User: The target is Holliday junction resolvase: MAMRGYYGEKRRINEMRKAGWIGFRLTGTVGDLSYGADVVFLRRNPFNGEIEVRIEQIKFTSKDVYYFDKRARSEWKRLRKLSEKLKIPCYFVVYFKNKGKVVLKVNGEPPKSVRL

The starting nanobody, numbered sequentially, is: QVQLQESGGGTVQPGGSLKLSCSAAPENPDVSYDMGWFRQAPGQEREFVAGIDSDGGSTYYADSVKGRFTISRDNAMNAVYLQMNSVKAEDTAVYYCAAVQVYYEGGKWHDEFYWGQGTQVTVSS

Here is the predicted structure of the unmutated complex.
């Protein structure tokens, strides 16, 4: 679990770096344990010059569909509360092994499942 | 390093609608670009109108167009769109599509802008 989460987070940080983001892992911090936040990203917004922030929970599956089970739904709800408290956009990012990813903005209720 | 082609400009009445399109042809498909629209009226500096990040998850708008204009993108077609509703005389300008490569290097942020040739939008009675 922890080593798989580490590789998924590292992959996401590398991809986001190509779009100008600096990522900081939160795994094992209060942010992760209390709020379900895996990575915080920072960059300078190219359109207005201000620093923008986004927070992500990152999931990886070897299957063709990702189901939001009890744990994932709990993480979504906690991350939603964090997003509302901080006024910072938060996302779930789901990687499908050797295929692609789905990026979900955290608001409202999570879907029951997601696929490419 | 990316070629941009705008279309959809023309003359529209105040209160009307117009949709601008921009196709992108990147030399390297692995490079991610934020995309946006800027505009320039005669005698004015080019100003930001709307932007959309490379994932398509975040959109940004100048205050003057919020609620009236909508930016969207279709990554499969390498296209970005600007839906202009409730247009006003002040929206008259040449509209430029932009692609922006953002990177962090040497302790600071860098932005490299690439521009289309522009398309004229004229709001008149």
């Amino acid at each position: 679990m922890a080593m798989r989460g580490y590789y998924g987070e590292k992959r996401r940080i590398n991809e986001m770096r190509k779009a100008g983001w600096i990522g900081f892992r939160l795994t094992g911090t209060v942010g992760d344990l209390s709020y379900g936040a895996d990575v915080v990203f920072l960059r300078r917004n190219p359109f207005n010059g201000e620093i923008e922030v986004r927070i992500e929970q990152i999931k990886f599956t070897s299957k063709d569909v990702y189901y939001f089970d009890k744990r994932a739904r709990s993480e979504w709800k906690r991350l939603r509360k964090l997003s509302e408290k901080l006024k910072i956009p938060c996302y779930f990012v789901v990687y499908f092994k050797n295929k692609g990813k789905v990026v979900l903005k955290v608001n409202g209720e999570p879907p029951k499942s997601v696929r490419l | 390093q990316v070629q941009l082609q705008e279309s959809g400009g023309g003359t529209v009445q105040p209160g009307g609608s117009l949709k601008l399109s921009c196709s992108a042809a990147p030399e390297n498909p692995d490079v991610s670009y934020d995309m946006g629209w800027f505009r320039q009226a005669p005698g004015q500096e080019r100003e930001f109108v709307a932007g959309i990040d490379s994932d398509g998850g975040s959109t940004y708008y100048a205050d003057s167009v919020k609620g009236r204009f909508t930016i969207s993108r279709d990554n499969a077609m390498n296209a970005v769109y600007l839906q202009m509703n409730s247009v006003k005389a002040e929206d008259t300008a040449v509209y430029y599509c932009a692609a922006v490569q953002v990177y962090y290097e040497g302790g600071k942020w860098h932005d490299e802008f690439y521009w289309g040739q522009g398309t004229q939008v004229t709001v008149s009675s």

Advisor: Every structure and binding outcome here is a computational prediction, not a measurement.

User: What does G51N do in the binder's CDR2?

Advisor: Gly51 only grazes target Phe47. The mutant ranks about level with the start, which remains the working design. Asn51 rests against Phe47 and hydrogen bonds to target Asn45, but contacts lost elsewhere may cancel these gains.

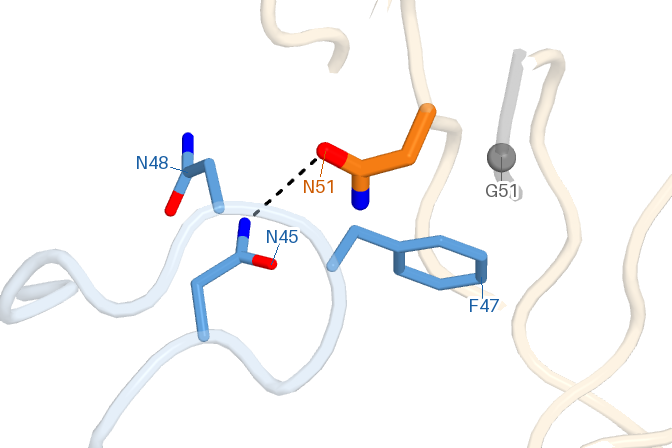
G51N beside target Asn45, Phe47 and Asn48, with the old side chain gray, the new one orange and target residues blue. Here and below, any dashes link polar atoms that lie close in one sampled model; a bond that most other predictions lack is treated as absent in the text.

User: What about D34H+Y103F?

Advisor: In CDR1, Asp34 forms a salt bridge with target Arg43 and touches Pro46 and Phe47; in CDR3, Tyr103 brushes target Gly20. The pair scores below the working design and is dropped. His34 keeps those neighbors without the salt bridge, while Phe103 stays peripheral. Losing the charge may explain this, though neither mutation is tested alone.

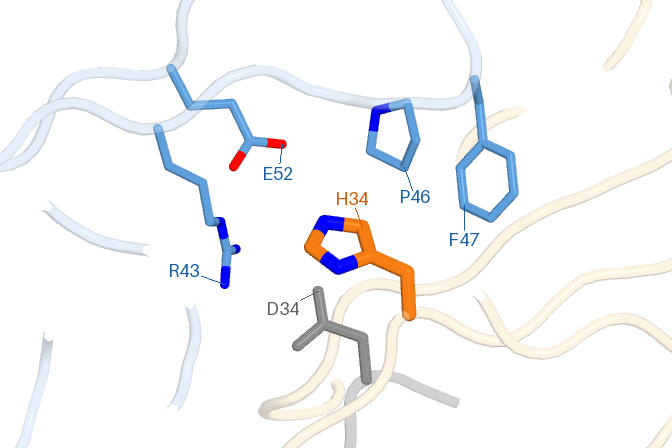
D34H with target Arg43, Pro46 and Phe47.

User: And Y60H+F113V?

Advisor: Tyr60 in CDR2 lies against target Phe47 and hydrogen bonds to Glu52, while Phe113 in CDR3 hardly reaches target Pro46. Predicted affinity falls sharply, and no reliable binding pose emerges. Tyr60 has more contacts to lose, but either mutation could be responsible.

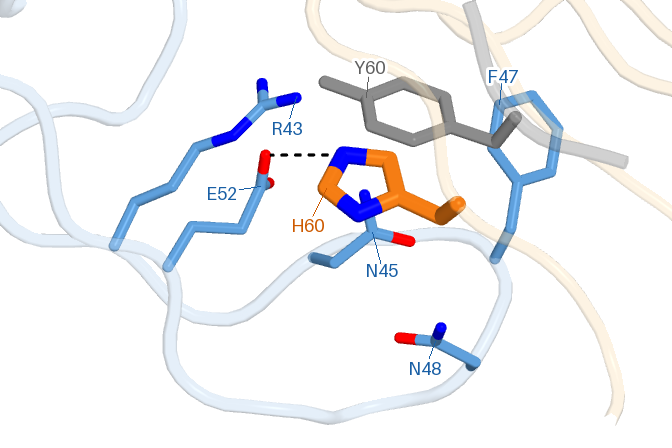
Y60H near target Phe47 and Glu52.

User: How does D111V fare in CDR3?

Advisor: Asp111 makes a salt bridge with target Arg44 and contacts Pro46. The mutant ranks far worse. Val111 scarcely meets Pro46, and binder Val102 loses its backbone hydrogen bond to target Gly20. A nonpolar side chain branching close to the backbone may shift the loop.

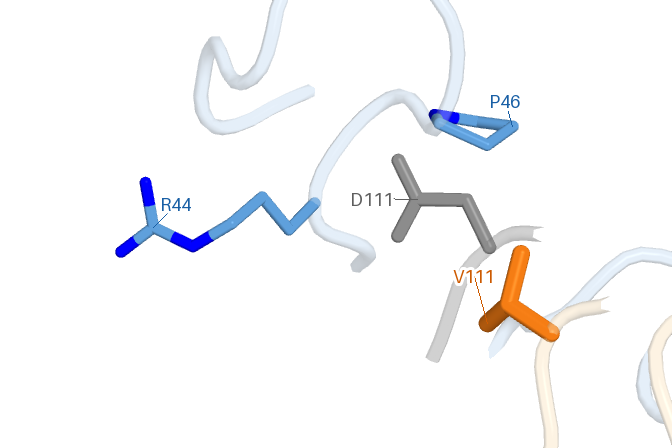
D111V with target Arg44 and Pro46.

User: What happens with W109Y?

Advisor: Trp109 in CDR3 nestles against target Ile22, Arg43 and Arg44. This mutation is predicted to destabilize the complex greatly, and the binder cannot be placed with confidence. Tyrosine is still aromatic, but its single ring probably covers too little of this surface.

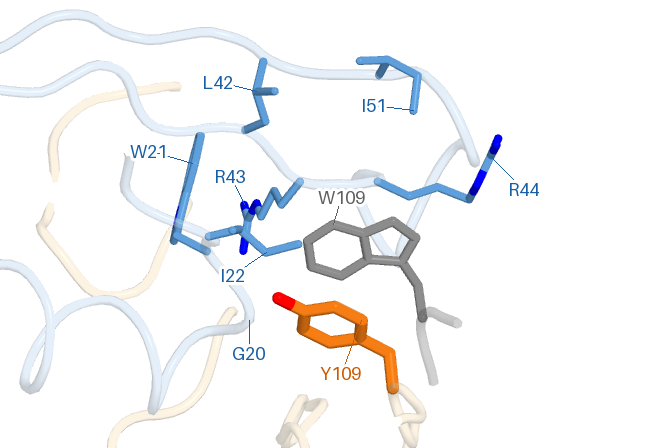
W109Y among target Ile22, Arg43 and Arg44.

User: And Y103L?

Advisor: Tyr103 makes only glancing contact with target Gly20. Predicted affinity is essentially unchanged, so the working design keeps tyrosine. Leu103 finds no consistent partner, suggesting that this position contributes little to the interface.

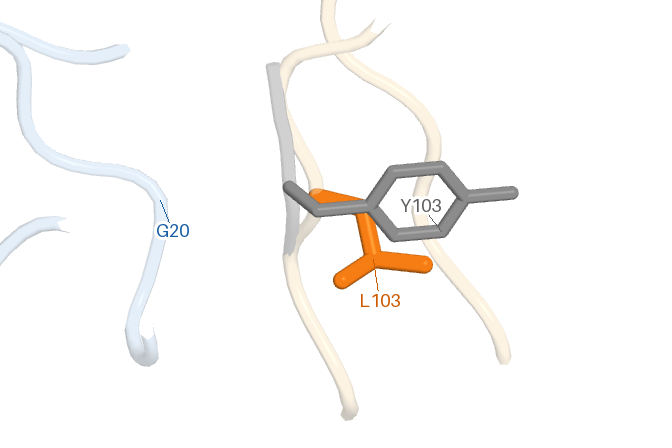
Y103L near target Gly20.

User: What does D111N do?

Advisor: Asp111, again, pairs with target Arg44 and touches Pro46. The mutant is predicted to bind better and becomes the working design. Asn111 retains the Pro46 contact without the salt bridge. Given the valine result, aspartate's shape and polarity seem to matter more than its charge, although the contacts do not explain the gain.

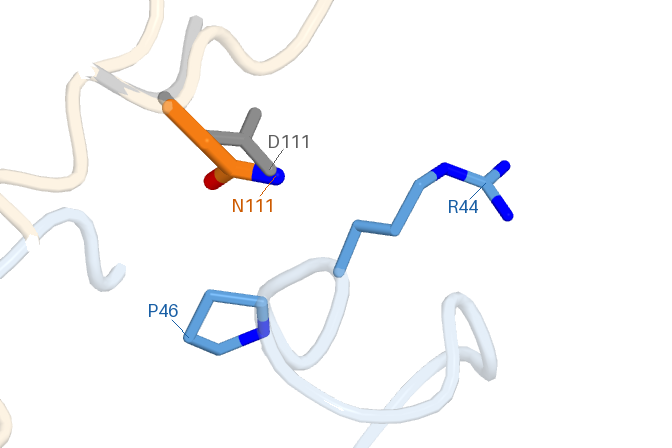
D111N with target Arg44 and Pro46.

User: How about W109V?

Advisor: In the working design, Trp109 now touches target Ile22, Arg43, Arg44 and Ile51 and hydrogen bonds to the Gly20 backbone. The mutant scores far below it. Val109 contacts only Gly20, and binder Val102 and Tyr104 lose contacts too. Valine lacks tryptophan's broad ring and its hydrogen bond donor, which likely help seat CDR3.

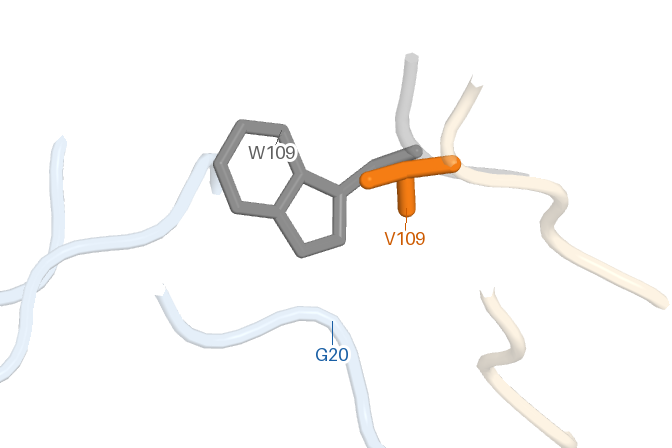
W109V near target Gly20, with the old binder superimposed on the new pose.

User: And V102D, in the same loop?

Advisor: Val102 sits against target Gly20 and Pro46, with a hydrogen bond between its backbone and that of Gly20. Predicted affinity falls steeply, leaving no dependable pose. Burying a carboxylate against glycine and proline would strip away its water with little compensation, a plausible cause.

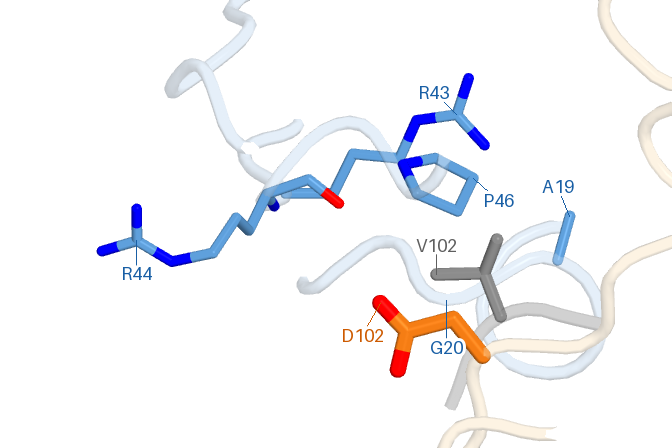
V102D with target Gly20 and Pro46.

User: What comes of W109E?

Advisor: Trp109 spans target Ile22, Arg43, Arg44 and Ile51 and bonds to Gly20. The mutant is predicted to bind far worse. Glu109 holds no lasting contact, and binder Tyr104 and Asn111 lose their packing. Despite the arginines, this patch appears to favor a large ring over an opposite charge.

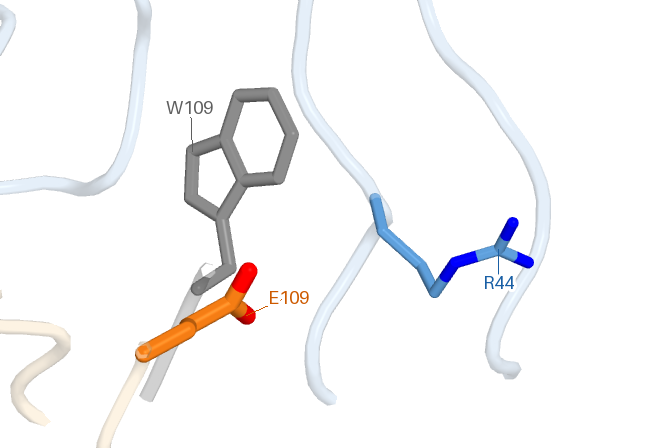
W109E near target Arg44, with the old binder overlaid on the new pose.

User: What about D34E?

Advisor: Asp34 pairs with target Arg43 and touches Phe47. This mutant ranks far worse. Glu34 preserves both interactions, but binder Asp55, Tyr60 and Val102 each lose one. The extra methylene may push the binder out of register, so charge alone seems insufficient here.

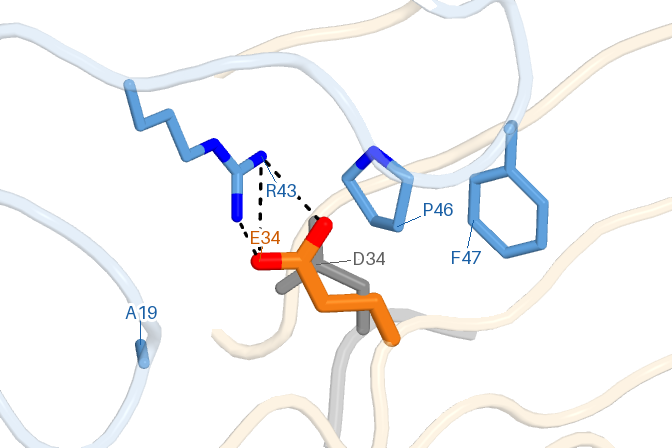
D34E beside target Arg43 and Phe47.

User: How does D55W+W109N fare?

Advisor: Asp55 in CDR2 forms salt bridges with target Arg12 and Arg54 and touches target Val103; Trp109 covers the patch around target Ile22. The pair is predicted to destabilize the complex severely, with no trustworthy pose. Judging from the other substitutions at 109, losing tryptophan could suffice, so the effect of D55W is unknown.

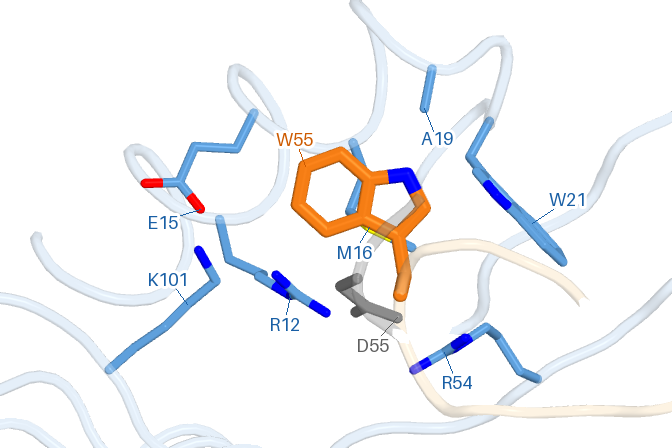
D55W near target Arg12 and Arg54.

User: And Y60L?

Advisor: Tyr60 leans on target Phe47 and Glu52 and hydrogen bonds to the latter. The mutant scores far below the working design. Leu60 touches target Asn48 instead, and binder Ser58 loses its hydrogen bond to target Tyr91. Hydrophobic bulk apparently cannot replace a ring tipped with a hydroxyl.

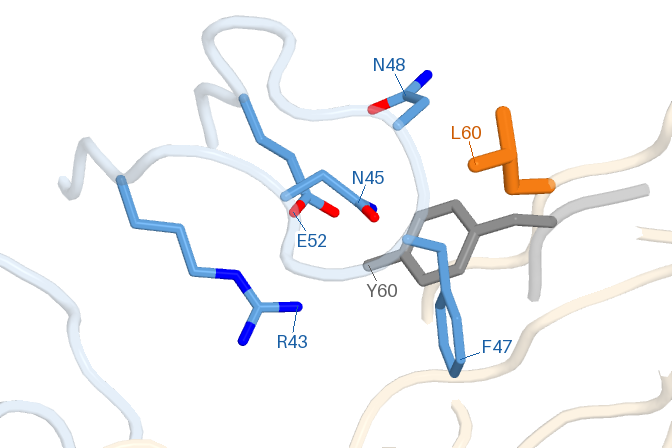
Y60L with target Phe47, Asn48 and Glu52.

User: What does Y104D do?

Advisor: Tyr104 in CDR3 rests on target Ile22. The mutant is predicted to bind much worse, and its placement is uncertain. A short, charged side chain is probably a poor partner for isoleucine's hydrocarbon surface.

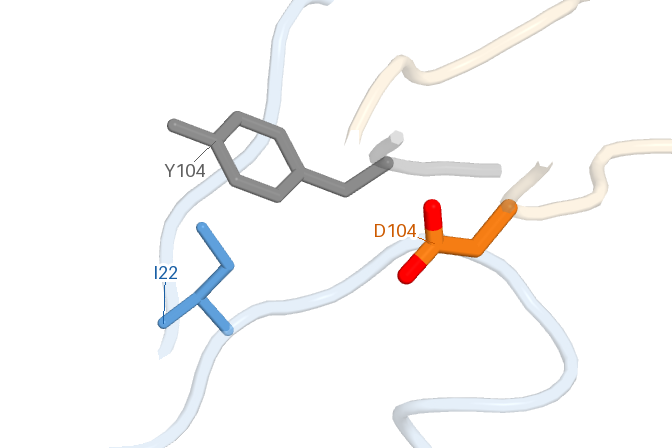
Y104D near target Ile22, with the mutant superimposed on the earlier design's pose.

User: What about S32P+D55E?

Advisor: Ser32 in CDR1 skims target Lys18 and Ala19, while Asp55 pairs with target Arg12 and Arg54 and touches Val103. Predicted affinity rises, and both mutations join the working design. Pro32 settles against Lys18 and Ala19. Glu55 forms salt bridges with target Arg12 and Lys101, though it also approaches the like-charged Glu15. Proline may stiffen its loop and glutamate may reach the basic patch more easily, but their effects cannot be separated.

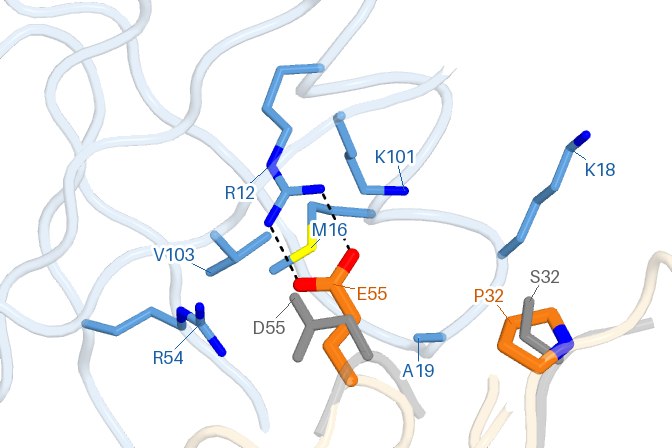
S32P+D55E with target Arg12, Lys18, Ala19 and Lys101.

User: And G57V?

Advisor: Gly57 in CDR2 hardly contacts target Tyr91. The mutant scores above the working design and replaces it. Val57 fits against target Tyr91 and Val103, likely covering nonpolar surface that glycine leaves open.

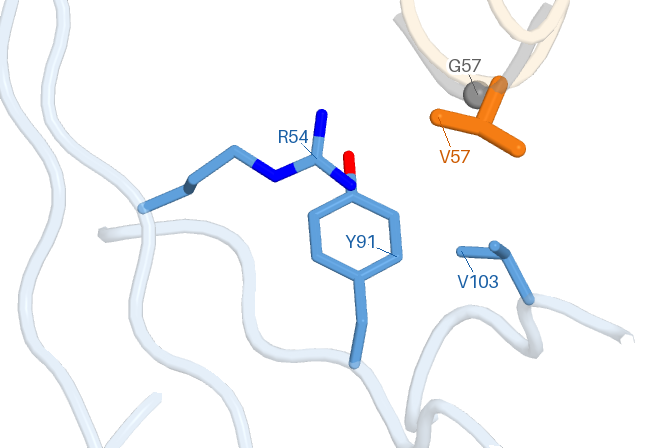
G57V beside target Tyr91 and Val103.

User: How does V102I fare?

Advisor: Val102 touches target Gly20 and Pro46 and shares a backbone hydrogen bond with Gly20. The mutant ranks about the same, so valine stays. Ile102 adds contact with target Ala19 but loses that bond, and other contacts shift. The gains and losses seem to balance.

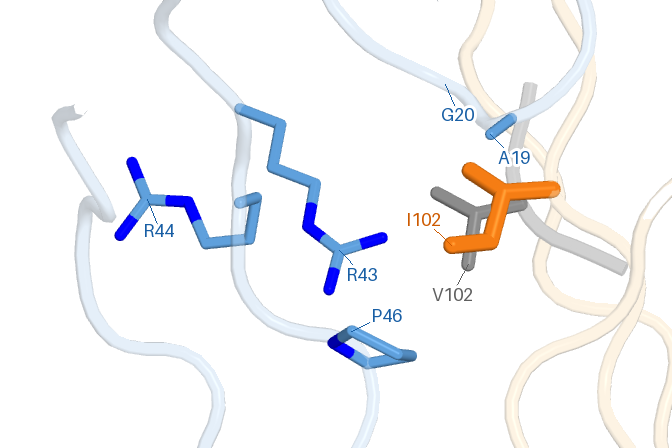
V102I with target Ala19, Gly20 and Pro46.

User: Which design ranks best overall?

Advisor: The one carrying S32P+D55E+G57V+D111N, which is predicted to bind far better than the start and has a confidently modelled interface.

Its sequence is: QVQLQESGGGTVQPGGSLKLSCSAAPENPDVPYDMGWFRQAPGQEREFVAGIDSEGVSTYYADSVKGRFTISRDNAMNAVYLQMNSVKAEDTAVYYCAAVQVYYEGGKWHNEFYWGQGTQVTVSS

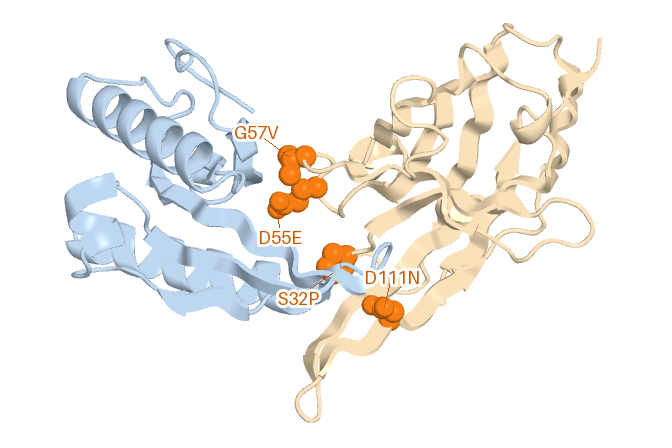
The final complex, with the target pale blue, the binder pale orange and side chains that differ from the start as orange spheres.

User: What does this target want from a binder?

Advisor: The predictions favor aromatic and nonpolar packing from CDR3: Trp109 across target Ile22, Arg43, Arg44 and Ile51, Tyr104 on Ile22, and valine or isoleucine at 102 against target Gly20 and Pro46. Neutral, polar asparagine does best at 111. Around target Phe47, which binder Phe38, Phe48 and Val100 also touch, they favor a short Asp34 paired with target Arg43 and Tyr60 bonded to target Glu52. They also prefer Val57 against target Tyr91 and Val103, and the combination of Pro32 with Glu55, the latter facing target Arg12, Arg54 and Lys101.

They argue against replacing Trp109, placing aspartate at 102 or 104, lengthening Asp34, or using leucine at 60 or valine at 111. In these models, matching the target's positive charges appears to help only when the side chain also fits.